User: The target is an Acinetobacter DUF3168 domain-containing protein: MSYLPIYKTLKQSPAVVAILGAEPRVYEDIAPVGATVPYVVWQDLGGKSLNYVDNMPADNDDVMYQLKVYDTNAERASEVRSVVRKALELYCYILNPRISGVDPPTKQYFRGFDASWIHEA

The starting nanobody, numbered sequentially along its chain, is: QVQLVESGGGLVQAGGSLRLSCAASGSISSEYVEGWYRQAPGKQRELVAAILSKGSTFYADSVKGRFTLSRDNAKNTVYLQMNSLKPEDTAVYYCNVADDDDYWGQGTQVTVSS

Co-folded model of the target and the binder:
């Protein structure tokens, strides 16, 4: 598991919790099969390969990540992305503000962004 | 700085309908979630329905198809239309606005008799 505090930070947002639940539907890498929409999946895009040294997570100073909101309604996915982005805005630099598409097998839309994590000031 | 006043609760027979209103006053940010939670005696408060600032809605599975959430921006009021009510819908219903802060109404009782 990455040391990026995405889950913890989103859990502290009342707006995110209202949409995604008190144990918010925010998942690293992959969501559970049949996850209730909307949900968030994020993934560490990394910058440096530290996997060959040990199992410890990399230093988070310059770690890039991608975050996607999945939903069966495209407009709702975009609105949820805005809520999620606002909850993270003090902790990230936005690299690619608009990622969009559809996952054809599930017919779920995704709306997301790429960002770099800012360490706690 | 946001105050919420719920109204429209009451006693109704199973299969009946009620419409809850939540009037908001004060300043709300541009990215917010408004909605309704409910709490039955001895249970935890649960989300019923929510509407996002641009109008998208979502509902708990237990109320989908029976409840409809809408917003009148001119009146700063959110409505929850509750149809096909069941005894298990009996609870205190709370209006909520969430942005950077969390605001709650005082609650309105809904009782559904069998």
């Amino acid at each position: 598991m990455s040391y990026l505090p995405i889950y913890k930070t989103l859990k502290q947002s009342p707006a995110v919790v209202a949409i995604l639940g008190a144990e918010p539907r925010v998942y690293e890498d992959i969501a559970p099969v049949g996850a209730t929409v909307p949900y968030v999946v994020w993934q560490d895009l990394g910058g440096k390969s530290l996997n060959y040294v040990d199992n410890m997570p990399a230093d988070n100073d310059d770690v890039m990540y991608q975050l996607k909101v999945y939903d069966t309604n495209a407009e709702r996915a975009s609105e949820v992305r805005s809520v999620v982005r606002k909850a993270l805005e003090l902790y990230c630099y936005i690299l690619n503000p608009r990622i969009s598409g559809v996952d054809p097998p599930t017919k779920q839309y995704f709306r997301g962004f790429d960002a770099s994590w800012i360490h706690e000031a | 700085q946001v105050q919420l006043v719920e109204s429209g609760g009451g006693l109704v027979q199973a299969g009946g309908s009620l419409r809850l209103s939540c009037a908001a006053s004060g300043s709300i940010s541009s990215e917010y979630v408004e909605g309704w939670y409910r709490q039955a005696p001895g249970k935890q408060r649960e989300l019923v329905a929510a509407i996002l600032s641009k109008g998208s809605t979502f509902y708990a599975d237990s109320v989908k198809g029976r409840f409809t959430l809408s917003r009148d921006n001119a009146k700063n009021t959110v409505y929850l239309q509750m149809n096909s009510l069941k005894p298990e819908d009996t609870a205190v219903y709370y209006c909520n606005v969430a942005d950077d802060d969390d605001y709650w109404g005082q609650g309105t009782q809904v009782t559904v008799s069998s």

All structures and binding effects here come from computation, not measurement.

The first design makes G55H in CDR2 and D100V in CDR3. G55 grazes target E79, and D100 forms a salt bridge with target K86. Should this pair be avoided?

Model: Yes, predicted binding drops sharply, and no reliable pose emerges. Losing either glycine's flexibility or the salt bridge could be responsible. The starting nanobody remains the incumbent.

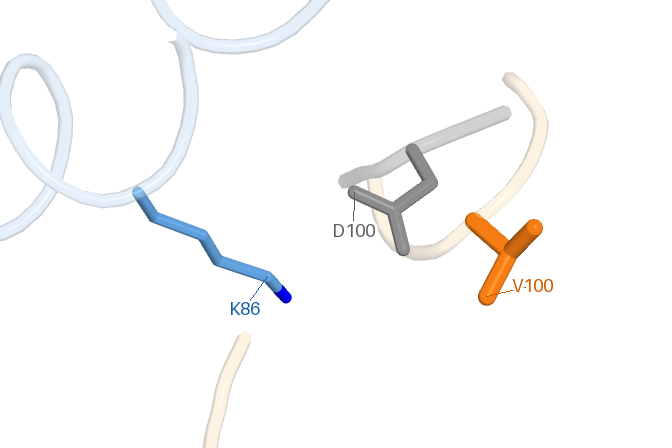
D100V is overlaid on the earlier pose near target K86, with the old side chain gray, the new one orange and target residues blue. Each close-up shows one of several predicted models, with close polar atoms joined by dashes; a bond that most other predictions lack is treated as absent in the text.

User: E31 in CDR1 rests against target K86, while D101 in CDR3 brushes target P14. Would E31I with D101N compromise the binder's hold?

Model: Unlikely; the predicted hold tightens, and this becomes the incumbent. I31 packs against target S82, V83 and K86, while N101 stays peripheral. Broader hydrophobic packing on that helix may explain the gain, though neither substitution is isolated.

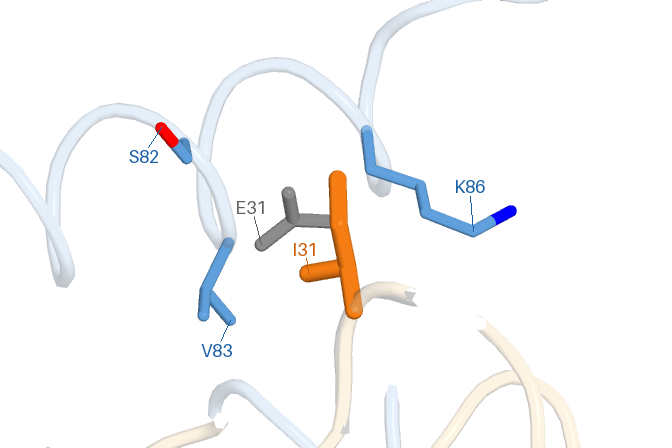
E31I is shown with target S82, V83 and K86.

User: G55 and N101 only skim target E79 and P14, respectively. What do G55P and N101V do to affinity?

Model: They lower predicted affinity greatly, leaving no dependable pose. Proline may forbid a backbone shape that CDR2 needs.

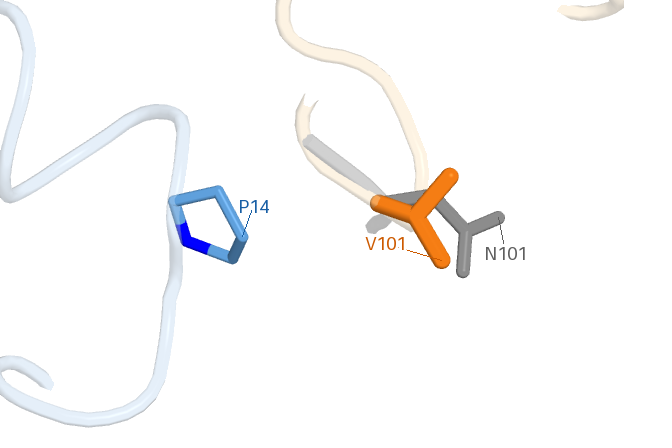
N101V is overlaid on the earlier pose beside target P14.

User: G55 borders target E79, and D99 in CDR3 shares a backbone-to-backbone hydrogen bond with target A15. Should G55T with D99T be avoided?

Model: Yes, computed binding falls steeply, and the binder's placement becomes uncertain. Threonine branches close to the backbone and could distort either loop.

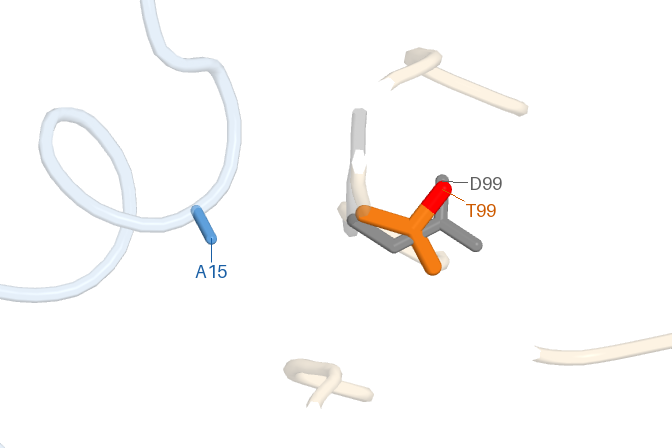
D99T is shown with target A15.

User: K54 in CDR2 packs against target E79 and makes a backbone hydrogen bond to it; N101 grazes target P14. Would K54R with N101D weaken the hold?

Model: Unlikely; the modelled hold stays about the same, so the incumbent stands. Both positions keep their contacts, and binder F58 gains packing against target P38. Arginine plausibly serves as another long, positive side chain.

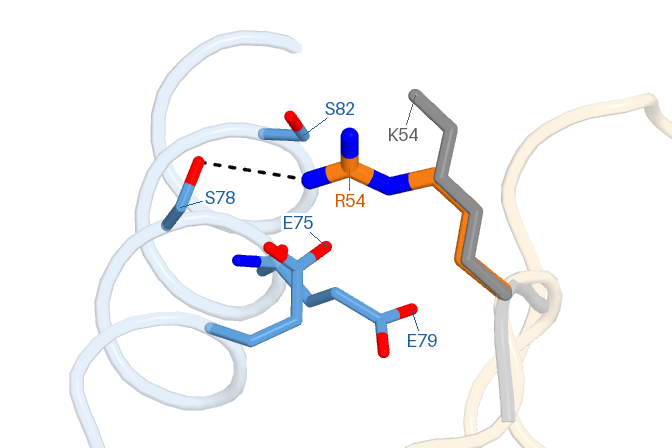
K54R is shown with target E75, S78, E79 and S82.

User: D99 bonds to target A15's backbone, and N101 brushes target P14. How do D99V and N101W affect affinity?

Model: Predicted affinity is far lower, with no trustworthy pose. Valine may disturb CDR3's shape, or tryptophan may be too bulky.

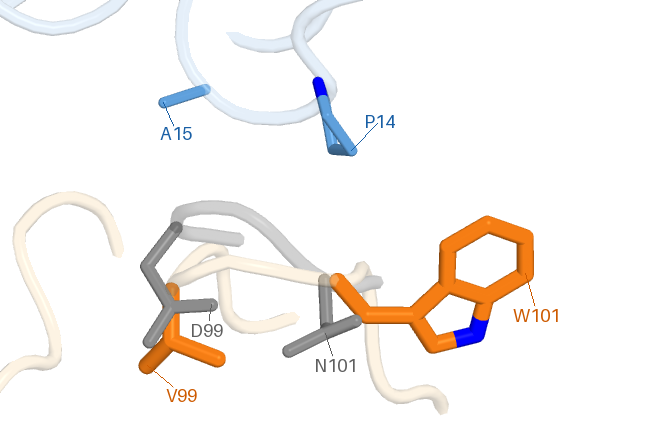
D99V and N101W are overlaid on the earlier pose near target P14 and A15.

User: I31 contacts target S82, V83 and K86, and D102 in CDR3 lies against target P14. Should I31W with D102Y be avoided?

Model: Yes, binding is expected to drop substantially. W31 keeps only target S82, although Y102 still meets target P14 and binder F58 gains target P38. The large indole probably fits this patch less well than isoleucine.

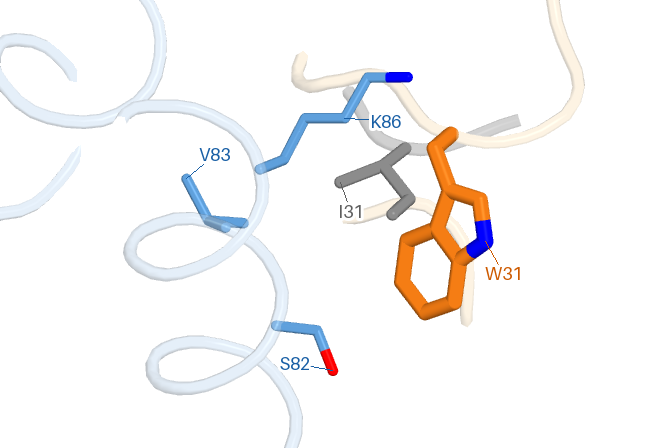
I31W is shown with target S82, V83 and K86.

User: F58 in CDR2 packs against target I19 and R76, and D100 pairs with target K86. Would F58S with D100K compromise the hold?

Model: Unlikely; the computed hold tightens, and both substitutions carry forward. S58 now only skims those target residues, and K100 loses the salt bridge and grazes target P14. Binder S53 gains a backbone hydrogen bond to target E79, while binder V33 loses target I19. These contacts, mostly losses, do not readily explain the improvement.

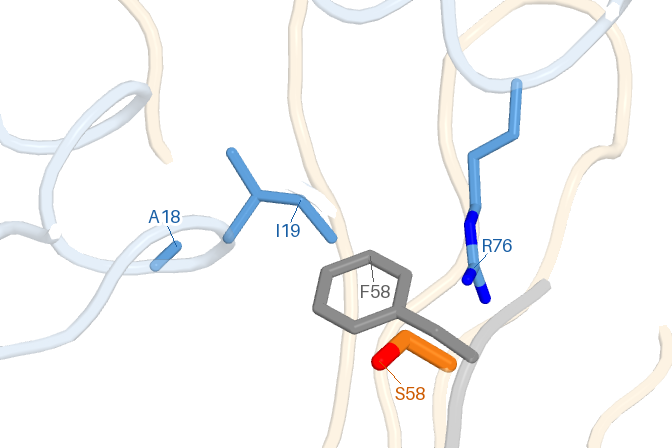
F58S is shown with target A18, I19 and R76.

User: L52 in CDR2 nestles against target I19, E79 and V80, while N101 skims target P14. What do L52F and N101D do to affinity?

Model: They sharply lower predicted affinity, and the pose is unresolved. Since N101D is tolerated alongside K54R, crowding by the phenylalanine ring is the likelier cause.

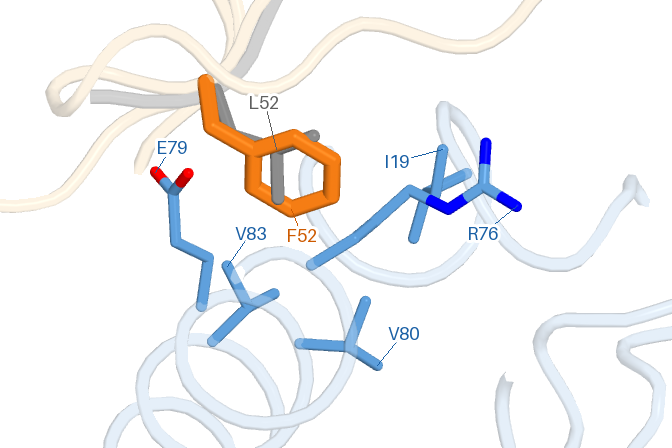
L52F is shown with target I19, R76, E79, V80 and V83.

User: S53 in CDR2 makes a backbone hydrogen bond to target E79, and S58 lightly touches target I19 and R76. Should S53Y with S58W be avoided?

Model: No, the pair boosts predicted binding and gives a new incumbent. Y53 packs against target E79 and S82 and hydrogen-bonds to S82. W58 rests on target I19 and bonds to target V37's backbone, while binder L52 gains target R76. Both aromatics offer a broad surface plus a polar group, which may suit these partly polar sites.

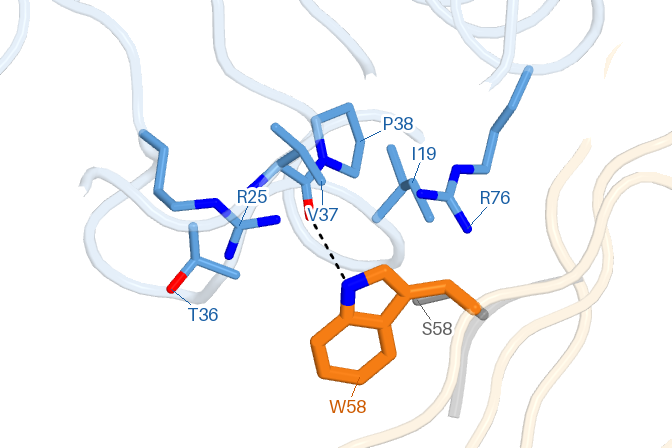
S58W is shown with target I19, R25, T36, V37, P38 and R76.

User: In CDR3, N96 grazes target A18 and D102 lies against target P14. Would N96D with D102Q loosen the hold?

Model: Unlikely; the predicted hold is essentially unchanged, and the incumbent stays. Both contacts persist, suggesting that neither depends much on charge.

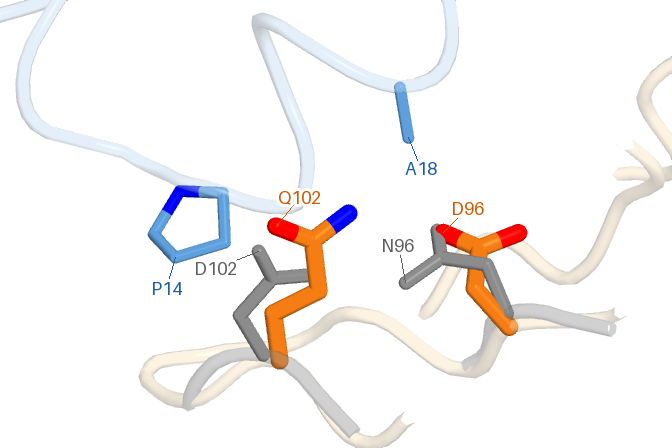
D102Q and N96D are shown with target P14 and A18.

User: L52 now touches target I19, R76, E79 and V80, and D102 meets target P14. What do L52M and D102N do to affinity?

Model: They lower computed affinity. M52 loses target R76, while N102 retains target P14. Flexible methionine may fill the site less snugly than branched leucine.

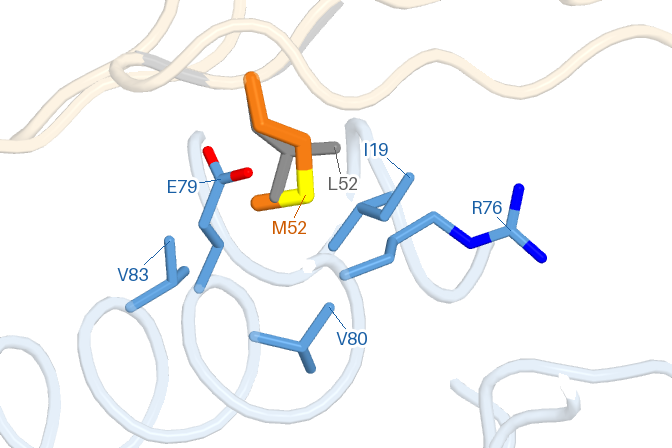
L52M is shown with target I19, R76, E79, V80 and V83.

User: V33 in CDR1 sits against target A15 and A18, and G55 brushes target E79. Should V33I with G55P be avoided?

Model: Yes, modelled binding drops heavily, with no reliable pose. Both designs containing G55P fare this way, which points toward proline, though isoleucine could also crowd the target helix.

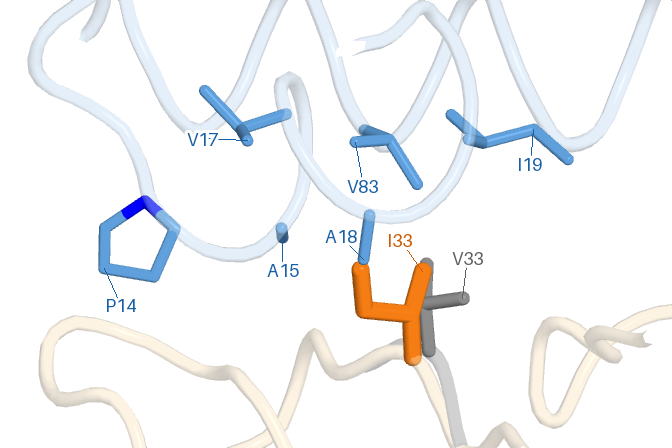
V33I is overlaid on the earlier pose among target P14, A15, V17, A18, I19 and V83.

User: Y53 contacts target E79 and hydrogen-bonds to target S82, while T57 in CDR2 makes a backbone hydrogen bond to target R76. Would Y53F with T57V compromise the hold?

Model: Unlikely; the hold is expected to stay level, so the incumbent remains. F53 loses the bond to S82 but packs against target E79, S82 and V83 and makes a backbone bond to E79. V57 keeps its backbone bond, and binder W58 gains target R76. Neither hydroxyl seems essential, although the new contacts may compensate.

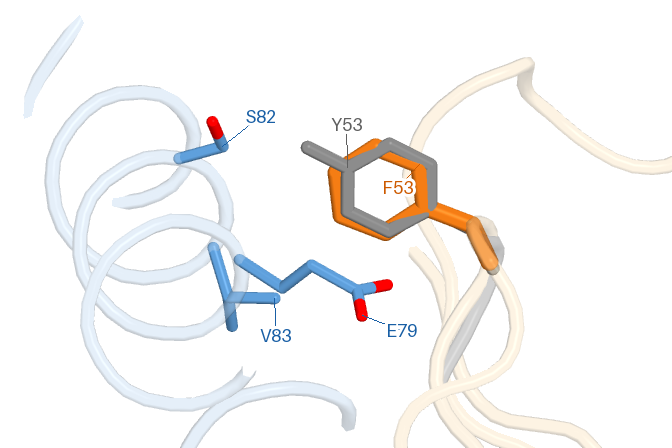
Y53F is shown with target E79, S82 and V83.

User: K54 packs against and bonds to target E79, and D99 bonds to target A15. How do K54N and D99I affect affinity?

Model: Predicted affinity falls greatly, and the binder cannot be placed with confidence. Position 99 again receives a side chain branched near the backbone, but losing positive charge beside target E79 could also matter.

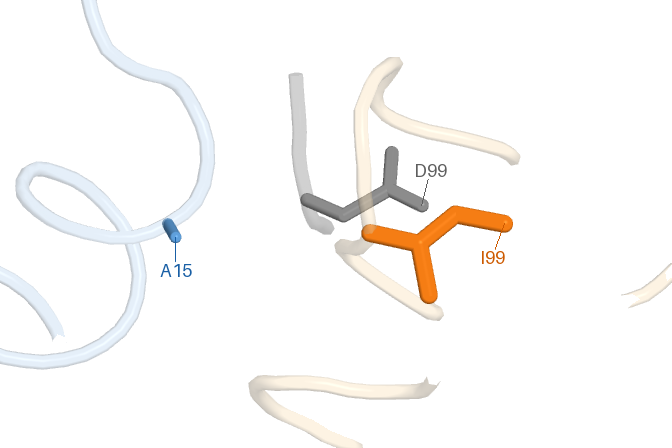
D99I is overlaid on the earlier pose beside target A15.

User: V33 meets target A15 and A18. S56 in CDR2 packs against target R76 and hydrogen-bonds to target E79 through both backbone and side chain. Should V33D with S56I be avoided?

Model: Yes, computed binding drops sharply, without a credible pose. Aspartate may bury a charge against nonpolar residues, and isoleucine removes serine's bonding hydroxyl. Either could be responsible.

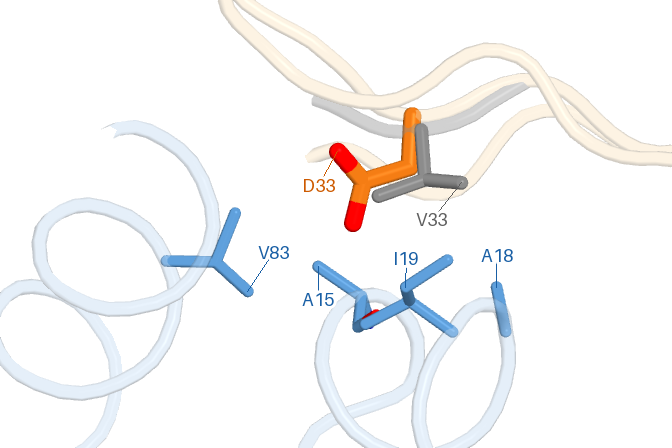
V33D is overlaid on the earlier pose near target A15, A18, I19 and V83.

User: Which design is best overall?

Model: The incumbent carrying E31I, S53Y, F58W, D100K and D101N has a confidently modelled interface and is predicted to bind far better than the start: QVQLVESGGGLVQAGGSLRLSCAASGSISSIYVEGWYRQAPGKQRELVAAILYKGSTWYADSVKGRFTLSRDNAKNTVYLQMNSLKPEDTAVYYCNVADKNDYWGQGTQVTVSS

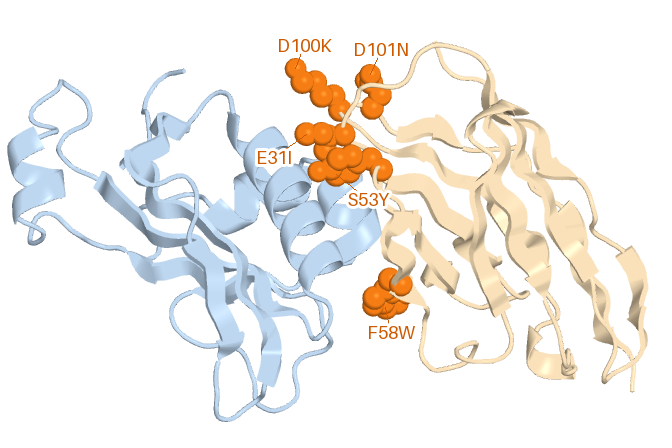
The whole complex shows the target in pale blue, the binder in pale orange and side chains differing from the start as orange spheres.

User: What does this target want from a binder?

Model: The predictions favor a CDR2 fitted closely to target I19 and the helix bearing R76, E79 and S82. On the binder, that means leucine at 52, an aromatic at 53, lysine or arginine at 54, glycine at 55, a hydrogen-bonding serine at 56, a backbone bond from 57 and tryptophan at 58.

In CDR1, they favor compact hydrophobic residues, I31 and V33. In CDR3, D99 bonds to target A15, A98 and D102 rest on target P14, and K100 forms a salt bridge with target E89 in the final model.

They disfavor designs that replace binder V33, L52 or G55, put tryptophan at 31, or put threonine, valine or isoleucine at 99. Because every substitution comes paired with another, these preferences for individual positions remain inferences.